# Editing a minibinder against a fructose-specific PTS IIA component

The target is the fructose-specific IIA component of the PTS system from Alkalibacterium.

Target sequence: MNESADGGVDYYIDPSKTFQSGKKTEIFKEILDDVKSHSAFDFEREEVLQEIKKREALSTTGFGNGFAIPHGKSSQIHTPIVVLMKTDQKLEWEALDGQPVSIIFLLIVPKEKGEAIHLKLLSRLSYHLMDKKIQEAFKNAETKEDCEALLNQLLV

Starting binder: NSNSSSSEEIKMLIKFLKGILKEYAEDIEKLLEEGNYDEAEELIDALIEVVEEFIQRIKELMEEEN

In silico complex, binder last:
């Protein structure tokens, strides 16, 4: 309830997620439903899903080496949420290098206020995730705590 | 030596830039239509900074030959 009062970034991390569907749209639904079921985050699932789909139509978010950074906007939140899902599955994502995705950073950001701040957040995360050393660190991280430490190194 | 890494990273950087330019131009237009000029200016300035940072990285990768 009182985790991030001002200007912070909230995390939701599942280092060993198992998805029931292999279809990207259903994977987004599973992620959003999972987050809402296990947290107090207050976003409208359908609004965020539609915003993610609008962004996916502009360009693929599967940037390569097993990584994707989908993002959507919510009018219901005031603090960005970084959702990190790692899976042993190989998910179809139409990634730039033709490889499947197994590590997903889904960003849910405030739609109308703080847009400059969330653009900077998205850019900082994306910029670093294109570095192979950072990619390997996330691939090797096995616990929620390891993943959180890496996110803090990049974002705090 | 893996020599394909720089070209792949450049493609990822360019794809990211194209995506944020398309999305945030629409957001800027919406803010202006709503009269939110201060926030629109903040977003414009942030977008310029991000584009400059990514372009600088692309230039660095272009100079690196493996």
């Amino acid at each position: 309830m009182n985790e991030s009062a001002d200007g912070g970034v909230d995390y939701y991390i599942d280092p060993s997620k198992t998805f029931q569907s292999g279809k990207k749209t259903e994977i987004f639904k599973e992620i959003l439903d999972d987050v809402k079921s296990h947290s107090a985050f207050d976003f409208e699932r359908e609004e965020v899903l539609q915003e993610i789909k609008k962004r996916e139509a502009l360009s693929t978010t599967g940037f390569g080496n097993g990584f994707a950074i989908p993002h959507g906007k919510s009018s219901q939140i005031h603090t960005p949420i970084v959702v990190l899902m790692k899976t042993d599955q190989k998910l179809e994502w139409e990634a730039l290098d033709g490889q499947p995705v197994s590590i997903i950073f889904l960003l849910i950001v405030p739609k109308e206020k703080g847009e400059a701040i969330h653009l900077k957040l998205l850019s900082r995360l994306s910029y670093h995730l294109m570095d192979k050393k950072i990619q390997e660190a996330f691939k090797n991280a096995e616990t929620k705590e390891d993943c959180e430490a890496l996110l803090n190194q990049l974002l705090v | 030596n893996s020599n394909s890494s720089s070209s792949e990273e450049i493609k990822m950087l360019i794809k990211f830039l194209k995506g944020i330019l398309k999305e945030y131009a629409e957001d800027i237009e919406k803010l202006l239509e709503e009269g939110n000029y201060d926030e629109a200016e903040e977003l414009i300035d942030a977008l310029i900074e991000v584009v400059e940072e990514f372009i600088q990285r692309i230039k660095e990768l272009m100079e690196e030959e493996n």

All structures and binding effects described here are computed, not measured.

## p.Glu8Trp + p.Leu47Phe + p.Glu49Asp

What do two aromatics and a shorter acid do to the template, the best binder so far?

Prediction: Computed binding goes down. In helix 1, Trp8 removes a like-charge pairing with target Asp97 but finds no lasting partner. In helix 2, Phe47 keeps leucine's contact with target Leu119, while Asp49, perhaps too short, loses the salt bridge to target Lys120.

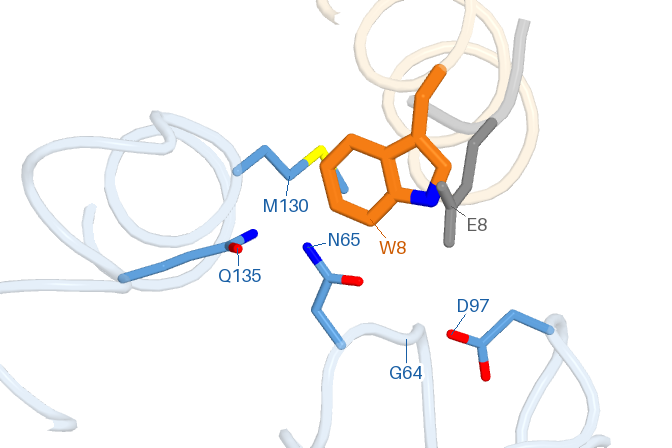
p.Glu8Trp near target Asp97 and Met130, with the old side chain gray, the new one orange and target residues blue. Each close-up shows one of several predicted models, with close polar atoms joined by dashes; the text counts only contacts that most of the models share.

## p.Ile20Asp + p.Asp27Lys + p.Leu43Val

How do two charge edits in helix 1 and a smaller side chain in helix 2 fare?

Prediction: The candidate ranks far lower, with no reliable placement on the target. In the template, Ile20 grazes target Leu119 and Leu122, Asp27 pairs with target Lys73, and Leu43 meets target Glu115. Putting charge beside leucines and lysine beside lysine could both be costly.

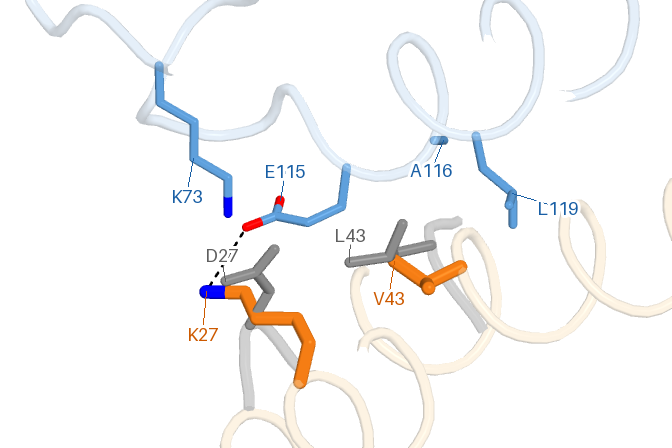
p.Asp27Lys and p.Leu43Val with target Lys73, Glu115 and Leu119.

## p.Leu13Phe + p.Lys22Glu

What follows from adding a ring and reversing a charge in helix 1?

Prediction: This candidate comes out behind. Phe13 keeps target Met130 and adds Phe63, whereas Glu22 loosens lysine's contact with target Leu58. That loss may outweigh the added hydrophobic contact.

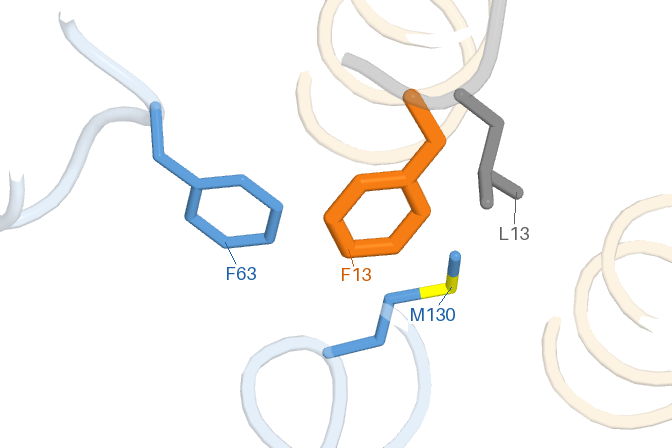
p.Leu13Phe with target Phe63 and Met130.

## p.Leu13Met + p.Ile55Leu

Do two conservative hydrophobic edits matter?

Prediction: Computed binding goes up, and the candidate becomes the template. Flexible Met13 reaches target Tyr127 as well as Met130, which Leu13 already contacts. Position 55, in helix 2, stays off the target, though an indirect contribution is possible.

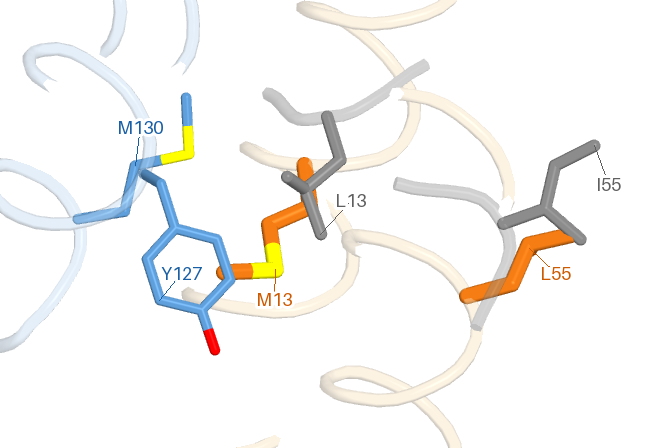
p.Leu13Met and p.Ile55Leu with target Tyr127 and Met130.

## p.Glu9Leu + p.Met12Leu + p.Lys30Arg

What do two leucines and an arginine bring to helix 1?

Prediction: The effect is negative. Leu9 retains target Met130, while Leu12 keeps Phe63 but trades Met130 for Leu96. Unlike the unengaged lysine, Arg30 forms a salt bridge with target Glu115, though near positive Lys73. Binder Glu49 loses its salt bridge, another possible cost.

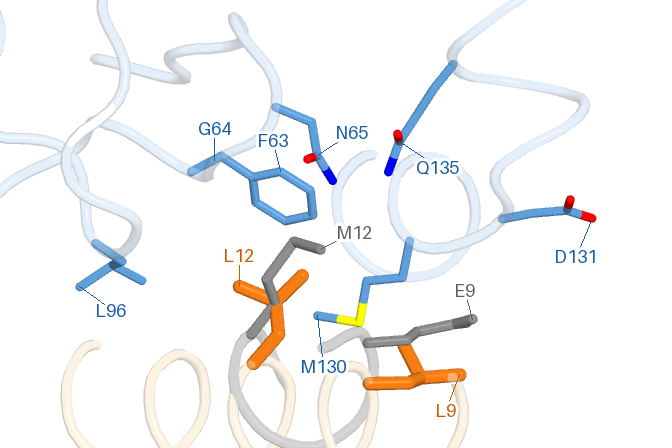
p.Met12Leu and p.Glu9Leu with target Phe63, Leu96 and Met130.

## p.Glu8Gln + p.Asp27Asn + p.Phe54Thr

What happens when two acids become amides and a helix 2 ring becomes threonine?

Prediction: A far weaker binder is expected. Gln8 drops the current template's hydrogen bond to target Asn65. Asn27 exchanges the salt bridge with target Lys73 for a hydrogen bond to Glu115. Thr54 loses target Tyr127 and nearby helix 1 contacts also vanish, suggesting that this hydrophobic cluster needs bulk at 54.

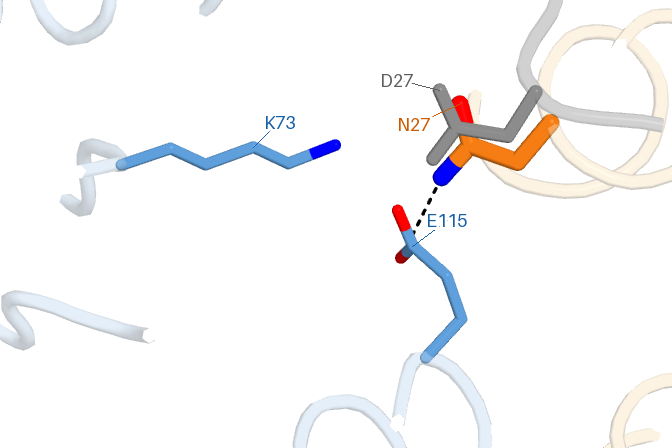
p.Asp27Asn with target Lys73 and Glu115.

## p.Glu8Ile + p.Lys15Tyr + p.Leu43Glu

How does moving an acid from helix 1 to helix 2, while adding tyrosine, rank?

Prediction: It ranks lower. Tyr15 extends lysine's contact with target Leu96 to Ser59 and Thr60. However, Ile8 cannot hydrogen-bond to target Asn65, and Glu43 places negative charge against target Glu115, a likely repulsion.

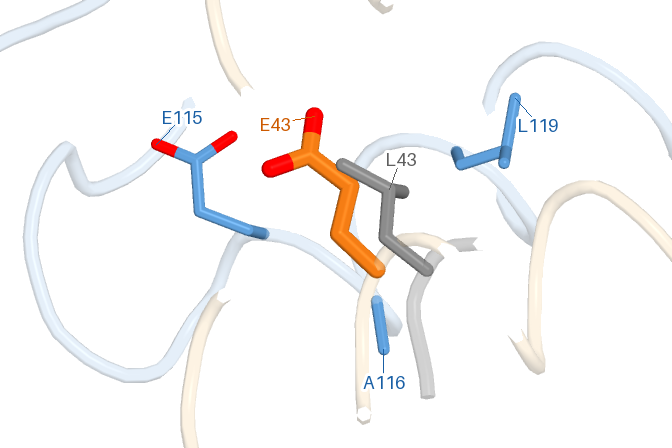
p.Leu43Glu with target Glu115, Ala116 and Leu119.

## p.Phe16Trp + p.Glu49Met + p.Arg57Ile

What comes of a larger ring in helix 1 and two fewer charges in helix 2?

Prediction: Computed binding goes down sharply, and the binder's position is uncertain. The template's Phe16 nestles against target Leu122, Ser123, Ser126 and Met130, where tryptophan may not fit. The edits also remove Glu49, partner of target Lys120, and Arg57, which lies against target Tyr127.

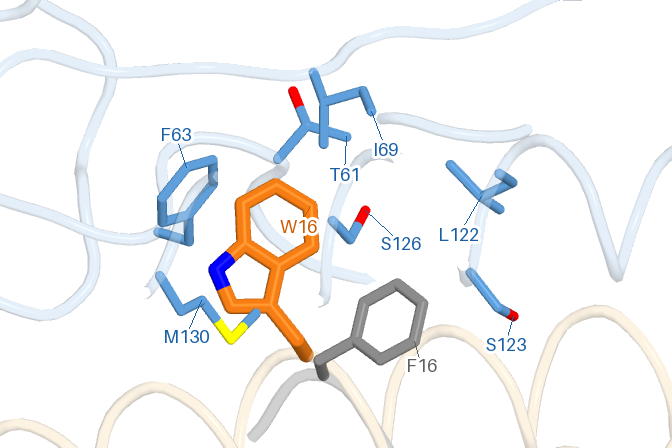
p.Phe16Trp, laid onto the template's pose, with target Phe63, Leu122, Ser126 and Met130.

## p.Phe16Leu + p.Tyr24Phe

What does trimming two helix 1 aromatics do?

Prediction: The ranking is about level, so the template stays. Leu16 gives up target Leu122, Ser123 and Ser126, keeps Met130 and gains Phe63. Phe24 adds target His118 and Leu122 to tyrosine's Leu119 contact. These shifts may offset each other.

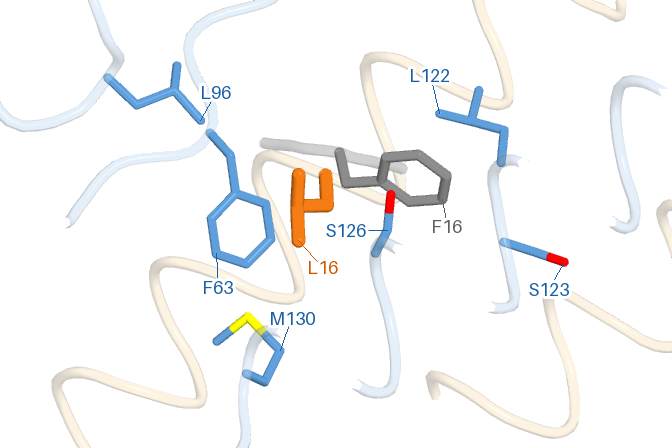
p.Phe16Leu with target Phe63, Leu122 and Met130.

## p.Glu23Thr + p.Glu49Asp

What is the effect of shortening one glutamate on each helix?

Prediction: The effect is strongly negative. Glu23 makes a salt bridge with target Arg55 and a hydrogen bond to His71, whereas Thr23 keeps only a hydrogen bond to Arg55. Asp49 again misses target Lys120. Reach and charge probably both matter.

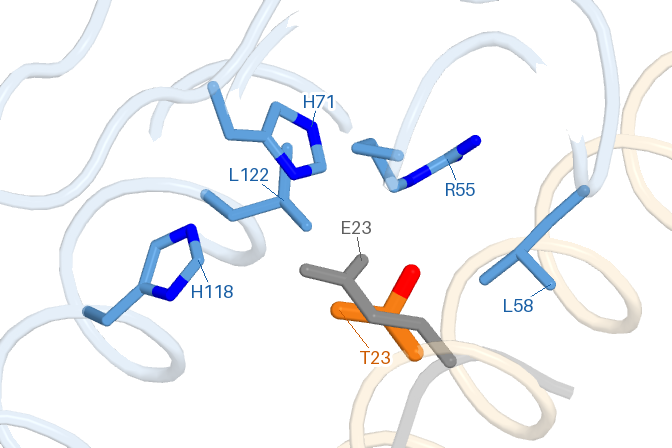
p.Glu23Thr with target Arg55, Leu58 and His71.

## p.Tyr24Ala + p.Lys30Arg + p.Phe54Trp

How does removing one ring and enlarging another fare alongside arginine?

Prediction: The candidate comes out ahead and is the new template. Ala24 gives up target Leu119, and Arg30 again pairs with target Glu115. Where Phe54 meets only target Tyr127, Trp54 adds Ser126, Met130 and a hydrogen bond to Ser123. The larger ring is a plausible contributor, but is not tested alone.

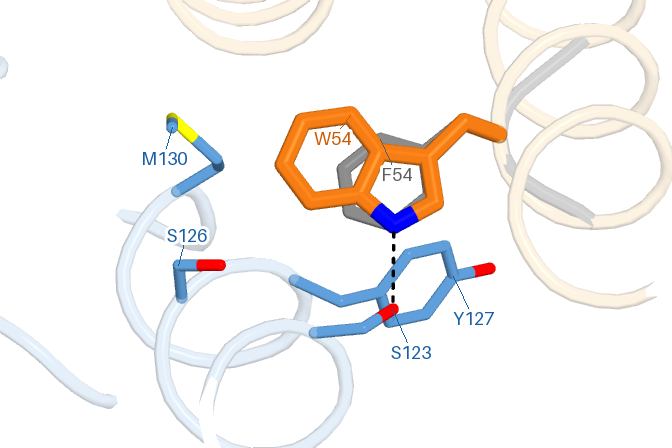
p.Phe54Trp with target Ser123, Ser126, Tyr127 and Met130.

## p.Ala46Glu + p.Glu53Ala + p.Arg57Lys

What does rearranging helix 2's charged residues do?

Prediction: A weaker binder is expected. Glu46 adds target Leu119 to its Lys120 contact, without forming a salt bridge. Lys57 still meets target Tyr127, but Ala53 only brushes it. Less cover for that ring may contribute, as may binder residues 9 and 12 losing target Met130.

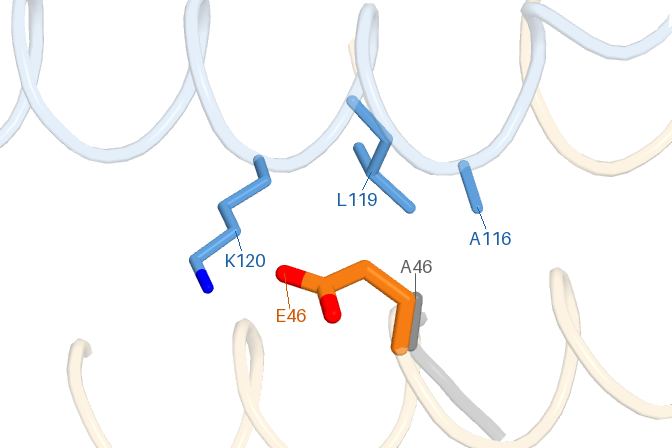
p.Ala46Glu with target Ala116, Leu119 and Lys120.

## p.Met12Leu + p.Ala46Val

What does a branched side chain on each helix change?

Prediction: Computed binding holds roughly steady, and neither edit is kept. Leu12 loosens methionine's contacts with target Phe63, Gly64 and Met130. Val46 adds target Leu119 to Lys120, possibly compensating.

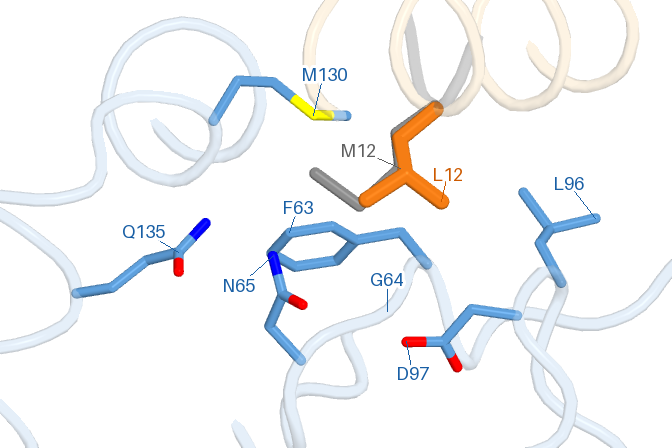
p.Met12Leu with target Phe63, Gly64 and Met130.

## p.Leu43Met + p.Arg57Phe

How do methionine and phenylalanine fare on helix 2?

Prediction: The candidate ranks much lower. Met43 adds target Ala116 and His118 to Glu115 and Leu119, and Phe57 adds target Met130 to Tyr127. Binder residues 9 and 12 lose that methionine, but the contacts do not readily explain so large a drop.

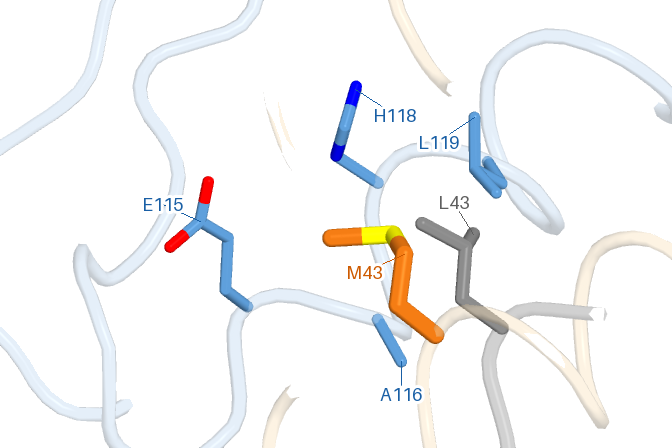
p.Leu43Met with target Glu115, Ala116, His118 and Leu119.

## p.Glu9Leu + p.Phe16Val + p.Gly19Ile

What follows from three aliphatic edits along helix 1?

Prediction: A stronger binder is expected, and it becomes the template. Leu9 keeps target Met130. Val16 retains target Phe63 and Met130 while releasing Thr61, Leu122 and Ser126. Ile19 reaches target Phe63, where glycine only skims Arg55 and Ser59. Together they may fit this hydrophobic patch better, and replacing glycine may steady the helix.

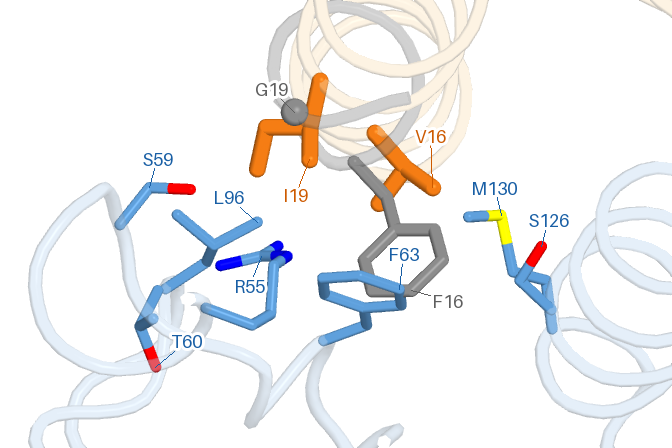
p.Phe16Val and p.Gly19Ile with target Ser59, Phe63 and Met130.

## p.Met12Leu + p.Glu39Asp + p.Ala46Val

What do Leu12 and Val46 do on this template, joined by a shorter helix 2 acid?

Prediction: The effect is about neutral, leaving the template in place. Leu12 keeps target Leu96 and Met130 but loses Asp97. Asp39 turns a contact with target Lys113 into a salt bridge, and Val46 sits more firmly against target Leu119 and Lys120. Binder Trp54 loses target Met130, perhaps cancelling these gains.

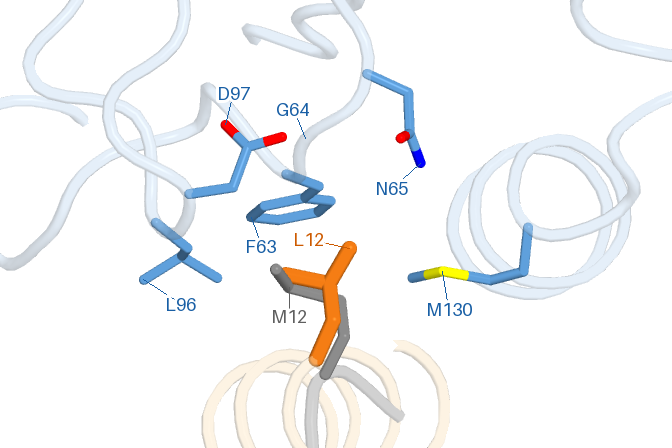
p.Met12Leu with target Leu96, Asp97 and Met130.

## p.Glu23Tyr + p.Asp27Lys + p.Glu53Tyr

What happens when three acids give way to two tyrosines and a lysine?

Prediction: Computed binding goes down. Tyr23 touches target Arg55 and His118 but loses glutamate's salt bridge to Arg55 and hydrogen bonds to His71 and His118. Lys27 still meets target Glu115 but brings positive charge near Lys73, and Tyr53 simply retains target Tyr127. The helix 1 edits seem the likelier cost.

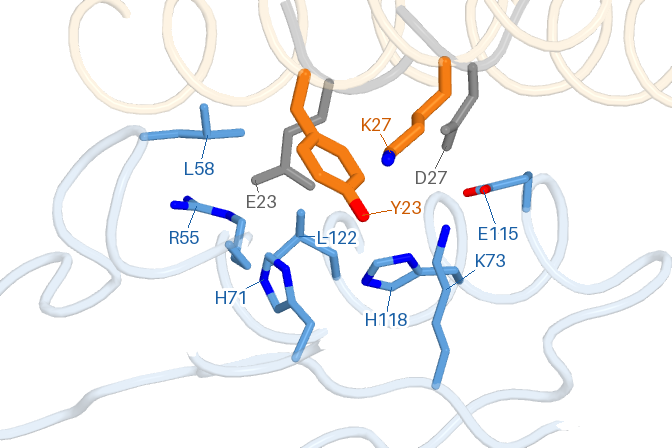
p.Glu23Tyr and p.Asp27Lys with target Arg55, His71, Lys73 and His118.

## The final template

The best design carries p.Glu9Leu + p.Leu13Met + p.Phe16Val + p.Gly19Ile + p.Tyr24Ala + p.Lys30Arg + p.Phe54Trp + p.Ile55Leu. It ranks far higher than the start, with a confidently predicted interface.

Final binder: NSNSSSSELIKMMIKVLKIILKEAAEDIERLLEEGNYDEAEELIDALIEVVEEWLQRIKELMEEEN

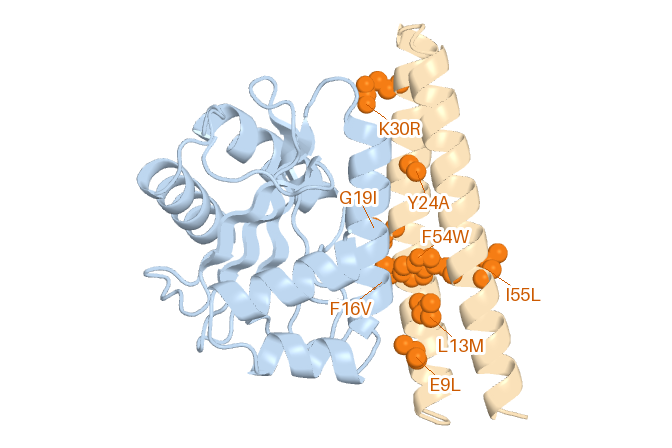
The final complex, target pale blue and binder pale orange, with side chains that differ from the start as orange spheres.

## What this target wants

The predictions favor hydrophobic cover for target Phe63, Tyr127 and Met130, supplied by binder Leu9, Met12, Met13, Val16 and Ile19, plus a large aromatic at 54. Binder Ile20, Leu43, Leu47 and Val50 cover the stretch from target Leu119 to Ser123, while the long chains of Glu53 and Arg57 flank target Tyr127.

Among polar contacts, they favor binder Glu23 facing target Arg55, His71 and His118, and an acid at 27. Binder Arg30 pairs with target Glu115, although it also appears in a lower-ranked candidate.

They disfavor candidates with tryptophan at 16, threonine at 54, an acid at 20 or 43, lysine at 27, or replacements for Glu23, Glu49 or Arg57. Every edit comes with others, so these preferences are inferences, and extra contacts alone do not ensure stronger predicted binding.